Nanobody substitutions at the surface of a CdiI immunity protein

The target is a CdiI immunity protein domain-containing protein, and the sequence here may be just one domain of it. The site consists mostly of loops, where aromatic side chains lie among charged ones.

Target sequence: MREIRFFPDWGRKEPLWESDAYDYAVRGSDLSISPQLQADLRSYMRFWHEHFHEEDEWDSVLSKNHFSDEGSRLIRELSEQLKGCAVIVDERDEYARE

Starting nanobody (VHH): QVQLQESGGGLVQPGGSLRLSCAASGFTFRKSIMSWVRQAPGEGREWVSSIMARGFLTYYADSVKGRFTIARDNVKNTLYLLMDSLKSDDTAVYYCAKNEDGSVQVEEFEYWGQGTQVTVSS

This is the structural model for those sequences.
């Protein structure tokens, strides 16, 4: 069963990674997930690129809370749509350092 | 405009080491995934390695894993490739490239340097 790691970083359009794959960066279009979930994953990263700053981190508490809530929702939806095919490993805390 | 300038190539014997550098300008280097790509004589371009913008993760083609190390200095806007245990099969022009969305498909990369020649010859 695949392990798909979930965390944001600069330059990615989606927060999905897989260490054992040929293409380490995972594209939502290559997974058996709905077009809406694919779009939501891209919107999640656009929000991060727009509101997260390397010096001050989040531009507001509202942005931080929205991102946290949305990330949790996306992980749940990914886990549901990929049940039996992949496990989603939430690594947001491991890569949230300053 | 994006500019990438590689340096550090040369002639080396098998088992030797080289360090390649790539000076970057015209884009926000610290927010970009960066890659090394190589092209052997008469061959297509081959993805070699990538490094995430913040440097937490590095990825390598199987052919170089364990021998090459990609690194970056986000203060100096410089990308590095440390090559150890070089083999004749590593002979190629090495390019620095601005990565697109973490891809290993070199056809998707838009911005490239001019390349630096690495020759491994006994």
């Amino acid at each position: 069963m695949r392990e798909i790691r979930f965390f944001p970083d600069w330059g990615r359009k989606e927060p999905l990674w897989e260490s054992d794959a040929y293409d380490y960066a995972v594209r939502g279009s290559d997974l058996s997930i709905s077009p809406q979930l694919q779009a939501d994953l891209r919107s999640y990263m656009r929000f991060w690129h727009e509101h997260f700053h390397e010096e001050d981190e989040w531009d507001s508490v509202l942005s931080k809370n929205h991102f946290s809530d949305e990330g949790s929702r996306l992980i749940r939806e990914l886990s549901e749509q990929l049940k039996g095919c992949a496990v989603i490993v939430d690594e947001r805390d491991e890569y949230a350092r300053e | 405009q994006v500019q990438l300038q590689e340096s550090g190539g040369g002639l080396v014997q098998p088992g030797g080491s080289l360090r390649l550098s790539c000076a970057a300008s015209g884009f926000t280097f610290r927010k970009s995934i960066m890659s090394w790509v190589r092209q052997a004589p008469g061959e297509g371009r081959e993805w070699v390695s990538s490094i995430m913008a913040r440097g937490f993760l590095t990825y390598y083609a199987d052919s170089v894993k364990g021998r090459f190390t990609i690194a970056r200095d986000n203060v100096k806007n410089t990308l590095y490739l440390l090559m150890d245990s070089l083999k004749s099969d590593d002979t190629a022009v090495y390019y620095c490239a601005k990565n697109e969305d973490g891809s290993v498909q070199v056809e998707e990369f838009e911005y490239w340097g001019q390349g630096t020649q690495v020759t491994v010859s006994s």

Every structure and binding outcome here comes from prediction, and none from measurement. Residues are numbered sequentially along each chain, without an antibody numbering scheme.

At the start, the binder's CDR1 loop meets target W10, G11, R12 and E54. CDR2 covers target D9 and several aromatic rings, while CDR3 reaches target R12, K13, Y22, D23 and R27. All substitutions are in the binder. Each variant is built on the best design so far and compared with it, and only improvements are carried forward.

What happens with D101->E in CDR3?

Prediction: The modelled interface deteriorates. Binder D101 forms a salt bridge with target R12 and a hydrogen bond to the backbone of target K13. Glutamate keeps the charge but adds a methylene, which may carry the carboxylate past these partners. The variant has no reliable pose in which to check this.

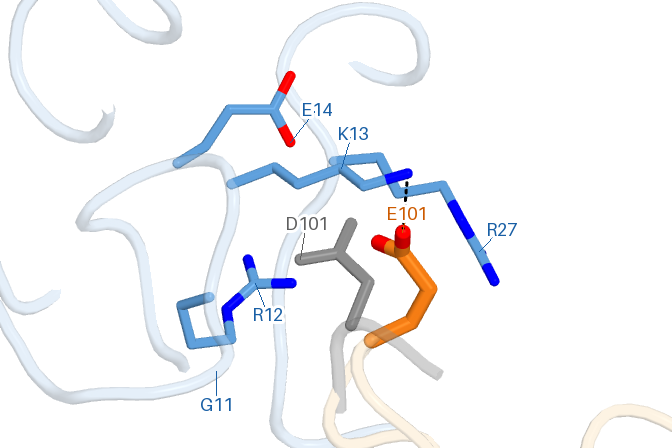
D101->E, with the old side chain gray, the new one orange, and target R12, K13, E14 and R27 blue. These views use one predicted model apiece and draw its polar contacts as dashes; some don't hold up in repeat predictions, and the text doesn't count them.

And if D101->E is joined by L57->Y in CDR2?

Prediction: Again the modelled interface deteriorates. Binder L57 rests against target F7 and Y24, but where the tyrosine would sit is uncertain. Since D101->E is unfavorable alone, the pair says little about position 57.

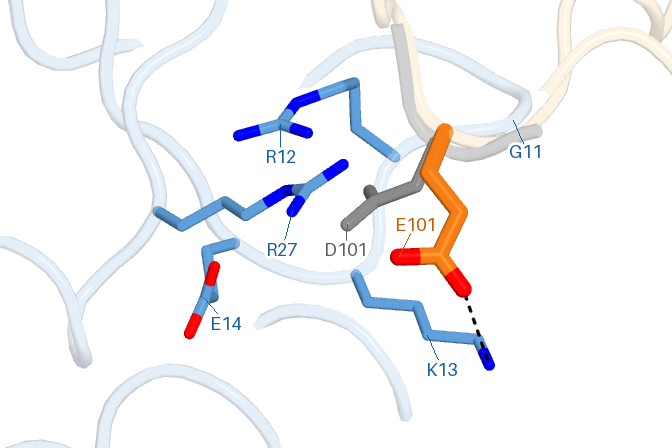
D101->E beside target G11, R12, K13 and R27.

How do R54->S and F56->L in CDR2 fare with G102->P in CDR3?

Prediction: Together they make the modelled interface deteriorate. Binder R54 pairs with target D9 and lies against W10 and W48, binder F56 touches target Y95, and binder G102 only grazes the surface. Smaller side chains could give up packing and proline could strain the loop, but no dependable pose emerges to show either.

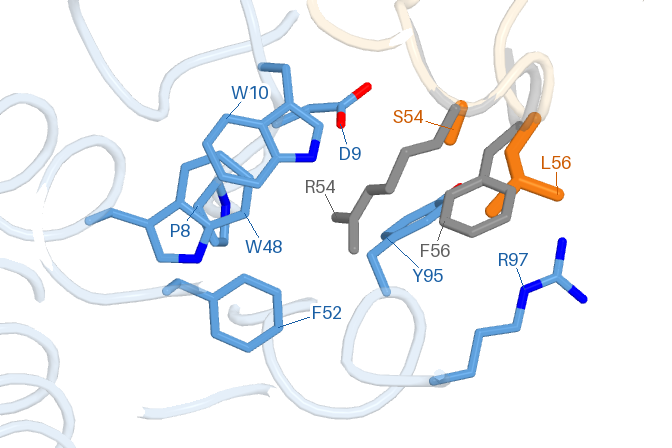
R54->S and F56->L, laid onto the earlier design's pose, near target D9, W10, W48 and Y95.

What does G55->S do in CDR2?

Prediction: The modelled interface improves greatly. Glycine has no lasting contact, whereas serine hydrogen-bonds to target D9 through both side chain and backbone and rests on target Y95. Binder R54 rearranges, losing its bonds to target P8 and its salt bridge with D9 while reaching F52. A small hydroxyl donor seems well suited to the target carboxylate. S55 is carried forward.

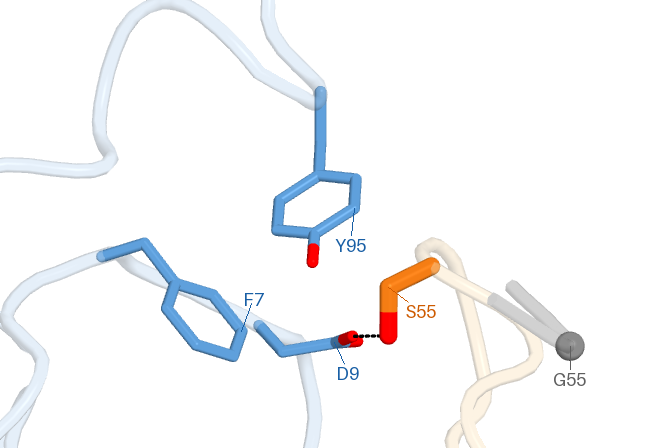
G55->S near target F7, D9 and Y95, with the old binder laid onto the new pose.

With binder S55 in place, what comes of D101->E?

Prediction: The modelled interface deteriorates sharply. The aspartate now forms salt bridges with both target R12 and R27, while the glutamate variant cannot be placed with confidence. The same direction of change in two backgrounds suggests that length matters here even when charge is preserved.

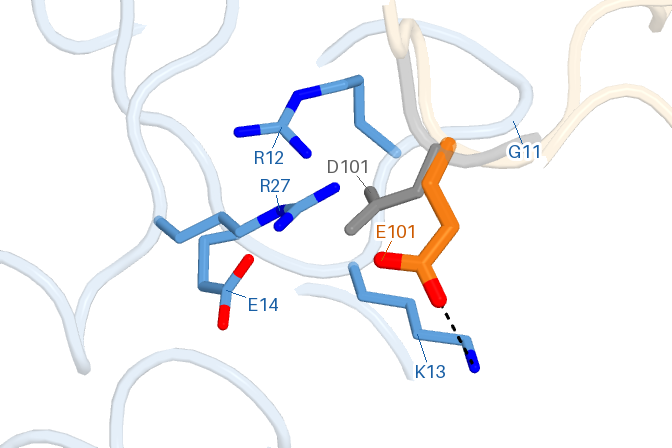
D101->E among target R12, K13, E14 and R27.

What about R54->F and Y59->L in CDR2, plus S103->D in CDR3?

Prediction: There is a large deterioration in the modelled interface. Beforehand, binder R54 lies against target W10, W48 and F52, binder Y59 meets target Y24, and binder S103 brushes target R27. A ring among rings and an acid near arginine sound plausible, yet the pose becomes uncertain, and no single substitution can be blamed.

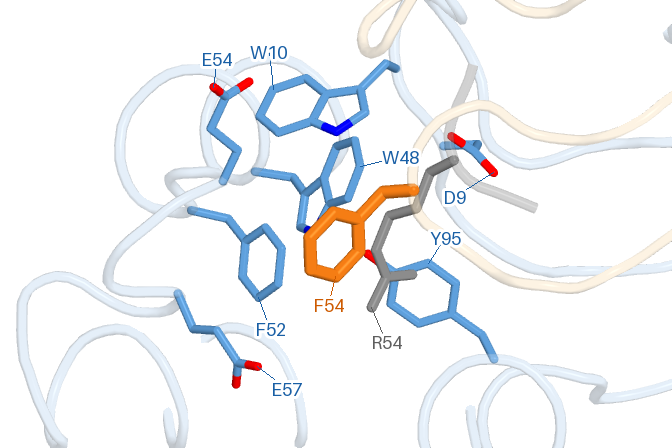
R54->F with target D9, W10, W48, F52 and Y95.

How does the site respond to K31->W in CDR1?

Prediction: The modelled interface deteriorates. Lysine touches target W10 and forms a salt bridge with target E54. Tryptophan keeps only the W10 contact, so its larger surface apparently does not make up for losing E54.

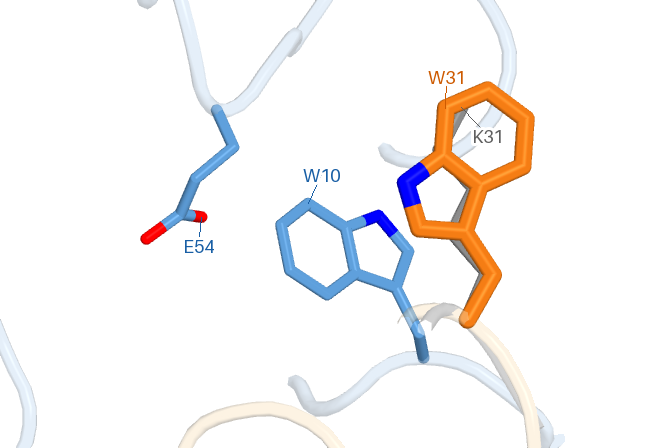
K31->W beside target W10 and E54.

What follows from S50->T in CDR2 with V104->T in CDR3?

Prediction: The modelled interface improves. At position 104, threonine keeps valine's branched shape and its packing against target Y22 and D23, and adds a hydrogen bond to D23. Binder R54 also gains a salt bridge with target D56. Position 50 has no steady contact before or after, though that does not exclude a contribution. Both substitutions stay.

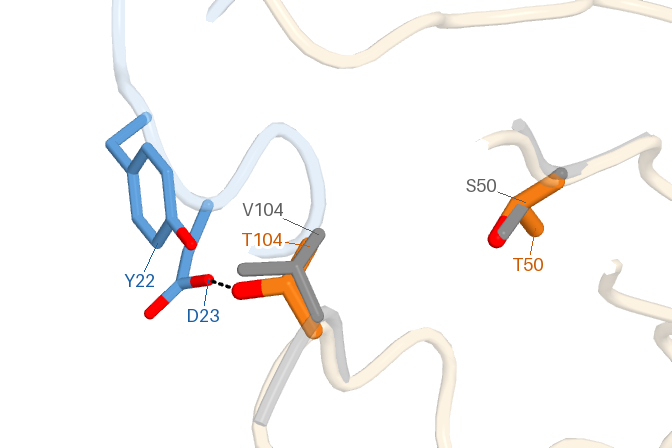
V104->T and S50->T, with target Y22 and D23.

What is the effect of I33->V in CDR1?

Prediction: The modelled interface improves. Isoleucine touches target G11 and R12, and valine touches only G11, but binder D101 gains a backbone-to-backbone hydrogen bond with that glycine. The shorter side chain may let CDR3 settle against the target loop. V33 joins the best design so far.

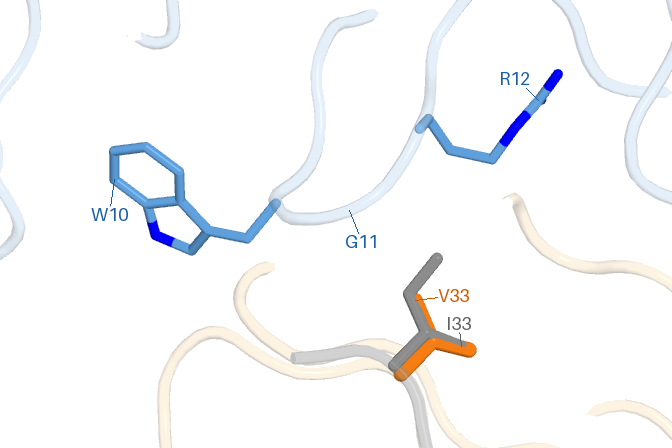
I33->V near target W10, G11 and R12.

Suppose K31->R, D101->E and T104->I come together?

Prediction: The modelled interface deteriorates markedly, leaving no trustworthy pose. Binder K31 had been resting on target W10. Isoleucine lacks the hydroxyl that binder T104 offers target D23, and glutamate probably disturbs the bonds around binder D101. Only D101->E has been shown to be unfavorable by itself.

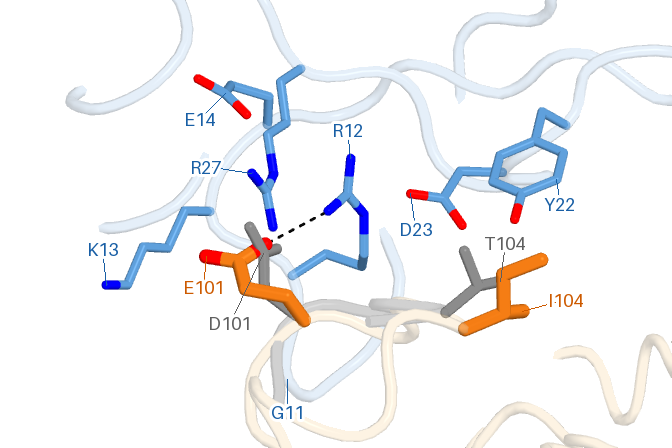
D101->E and T104->I with target R12, K13, Y22, D23 and R27.

What if K31->R is instead combined with A53->I and S55->T in CDR2?

Prediction: A steep deterioration of the modelled interface follows. Binder K31 and A53 both touch target W10, and binder S55 bonds to target D9. Two branched side chains might crowd this close-fitting stretch, although the variant's placement is too uncertain to tell.

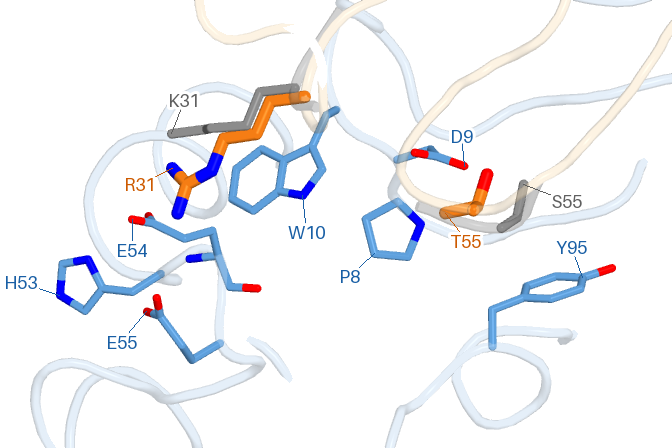
S55->T and K31->R, laid onto the earlier design's pose, near target D9, W10, E54 and Y95.

How does CDR1 fare with R30->K and K31->W?

Prediction: The modelled interface deteriorates greatly. Binder R30 forms a salt bridge with target E54, and binder K31 contacts target W10. Lysine keeps the charge at position 30 but lacks arginine's reach and broad bonding group, which may add to the cost seen with tryptophan alone. The new contacts cannot be assigned reliably.

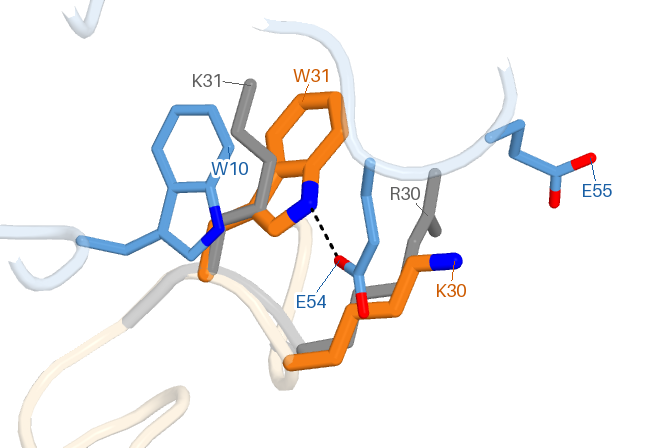
K31->W and R30->K beside target W10, E54 and E55.

What happens when T50->S restores the earlier serine?

Prediction: The modelled interface deteriorates sharply. By now binder T50 touches and hydrogen-bonds to target Y24, but serine does both too, so the local contacts do not explain the result. Among shifts elsewhere, binder R54 loses its salt bridge with target D56. Threonine's methyl group may help shape CDR2.

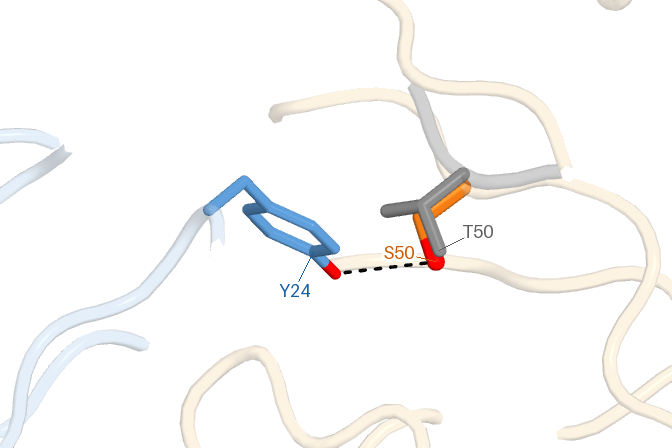
T50->S beside target Y24.

What does Y59->W bring to CDR2?

Prediction: It makes the modelled interface deteriorate considerably. Tyrosine lies against target Y24, while tryptophan spreads over target W17, Y24 and A25. However, binder T50 and framework W47 both lose their hold on Y24. The larger ring seems to gain its contacts at its neighbors' expense.

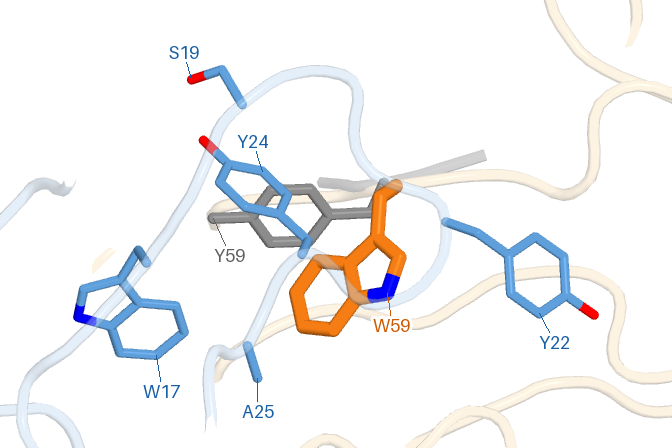
Y59->W with target W17, Y24 and A25.

What if R30->Q, R54->Q and D101->N replace three charges with amides?

Prediction: The modelled interface deteriorates by a wide margin. Binder Q54 and N101 still make hydrogen bonds, but Q30 hardly reaches the target, and the salt bridges with target E54, D56, R12 and R27 are gone. Charge pairing probably matters, though the share of each position is unknown.

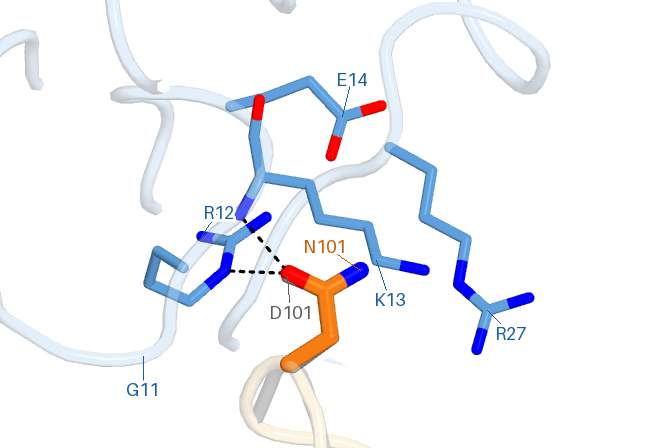
D101->N among target G11, R12, K13 and R27.

How does CDR2 take T50->I, S55->Y and L57->Y?

Prediction: The modelled interface deteriorates heavily. Binder Y55 finds hydrogen bonds to target D93, and binder Y57 to the backbone of target E91. Yet the side-chain bonds from position 50 to target Y24 and from 55 to target D9 disappear, and binder W47 leaves target Y22 and Y24. The added bulk may shift the binder out of a better fit.

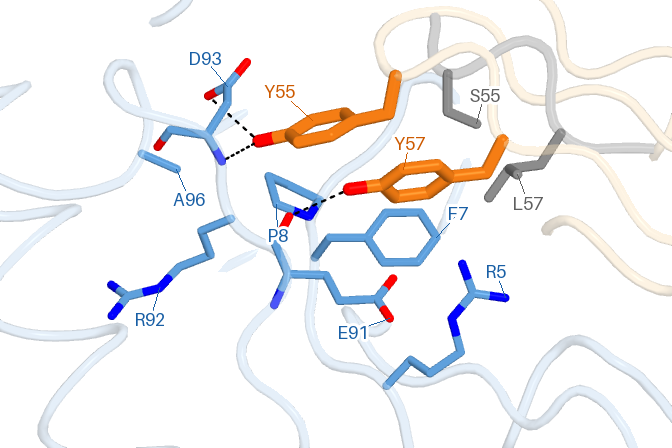
S55->Y and L57->Y near target F7, P8, E91, R92 and D93.

What comes of S103->R in CDR3?

Prediction: The modelled interface shows a large deterioration. Serine only skims target Y24 and R27. Arginine forms a salt bridge with target D23 and bonds to the backbone of A25, but brings its positive charge close to target R27. That repulsion, along with lost contacts from binder W47 to target Y24 and binder R54 to target D56, may outweigh the gains.

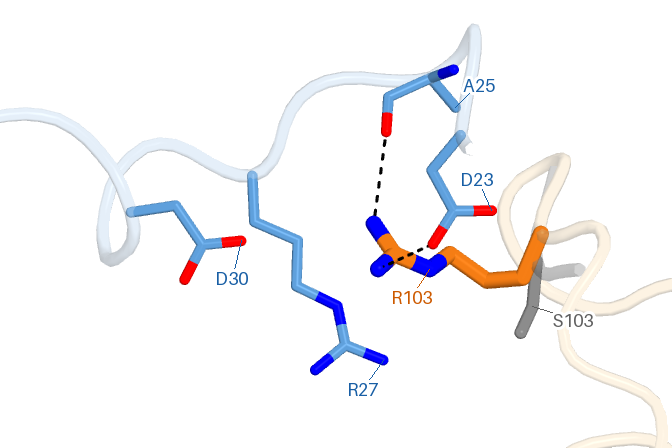
S103->R with target D23, A25 and R27.

What about V33->I in CDR1 with M52->T and L57->R in CDR2?

Prediction: The modelled interface improves. Binder R57 keeps leucine's contact with target F7, gives up Y95, and adds salt bridges with target E91 and E94. Binder T52 stays against target W17 and hydrogen-bonds to D9, which methionine only touched. Binder I33 regains target R12, while binder E108 loses its salt bridge with target R27. The new polar pairings are a plausible cause, but none is tested alone. All three substitutions are kept.

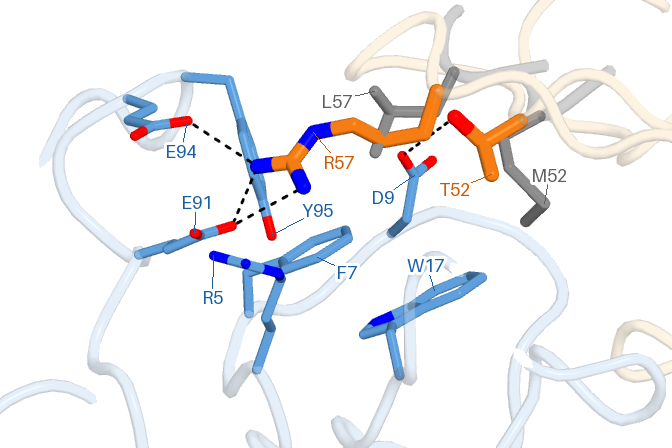
L57->R and M52->T near target F7, D9, W17, E91 and E94.

What does T104->K do in CDR3?

Prediction: The modelled interface deteriorates. Lysine still lies against target Y22 and Y24, but trades threonine's hydrogen bond with target D23 for one to the backbone of Y22. No salt bridge with D23 appears, suggesting that a short hydroxyl is better placed here than a long, flexible amine.

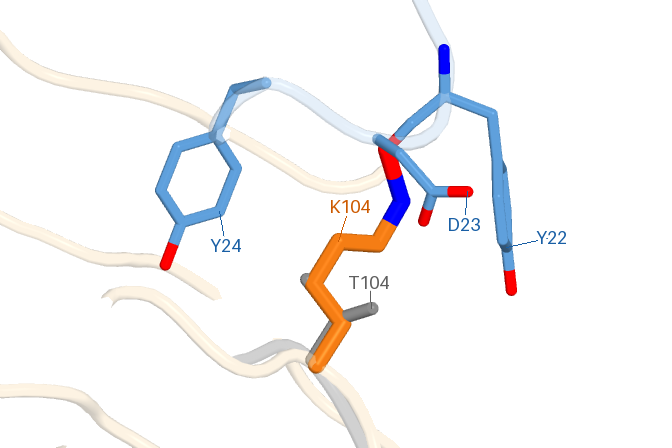
T104->K beside target Y22, D23 and Y24.

The best design overall carries S50->T, M52->T, G55->S, L57->R and V104->T, with position 33 back at isoleucine. Its modelled interface is confidently placed and greatly improved over the start.

Final sequence: QVQLQESGGGLVQPGGSLRLSCAASGFTFRKSIMSWVRQAPGEGREWVSTITARSFRTYYADSVKGRFTIARDNVKNTLYLLMDSLKSDDTAVYYCAKNEDGSTQVEEFEYWGQGTQVTVSS

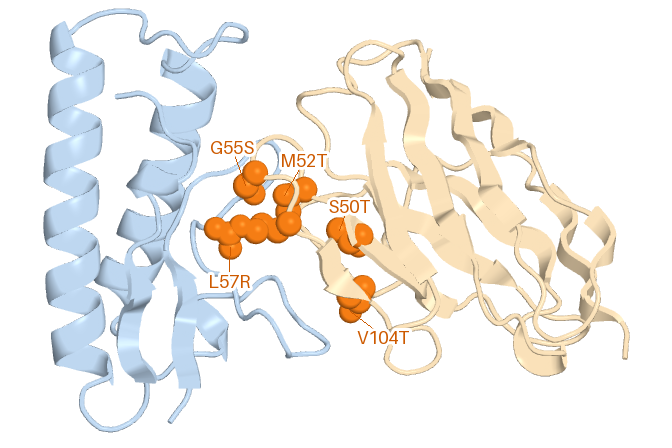
The whole final complex, with the target pale blue, the binder pale orange and the side chains that differ from the start as orange spheres.

So what does this target want from a binder? In CDR2, the predictions favor small hydroxyl side chains: serine at 55 for target D9 and threonine at 50 beside target Y24, each supported by a single substitution. Threonine at 52, arginine at 57 facing target E91 and E94, and threonine at 104 facing target D23 are favored as parts of combinations.

The predictions also favor keeping aspartate at 101 against target R12, K13 and R27, arginine at 54 among the target's aromatic rings and near its D56, and positive side chains at 30 and 31 near target E54. Tyrosine at 59 shares target Y24 with binder W47 and T50. They disfavor lengthening the acid at 101, neutralizing the charged positions together, tryptophan at 31 or 59, and long positive side chains at 103 or 104. A bulkier residue often finds new contacts on this surface, but the predictions tend to go against it when its neighbors lose theirs.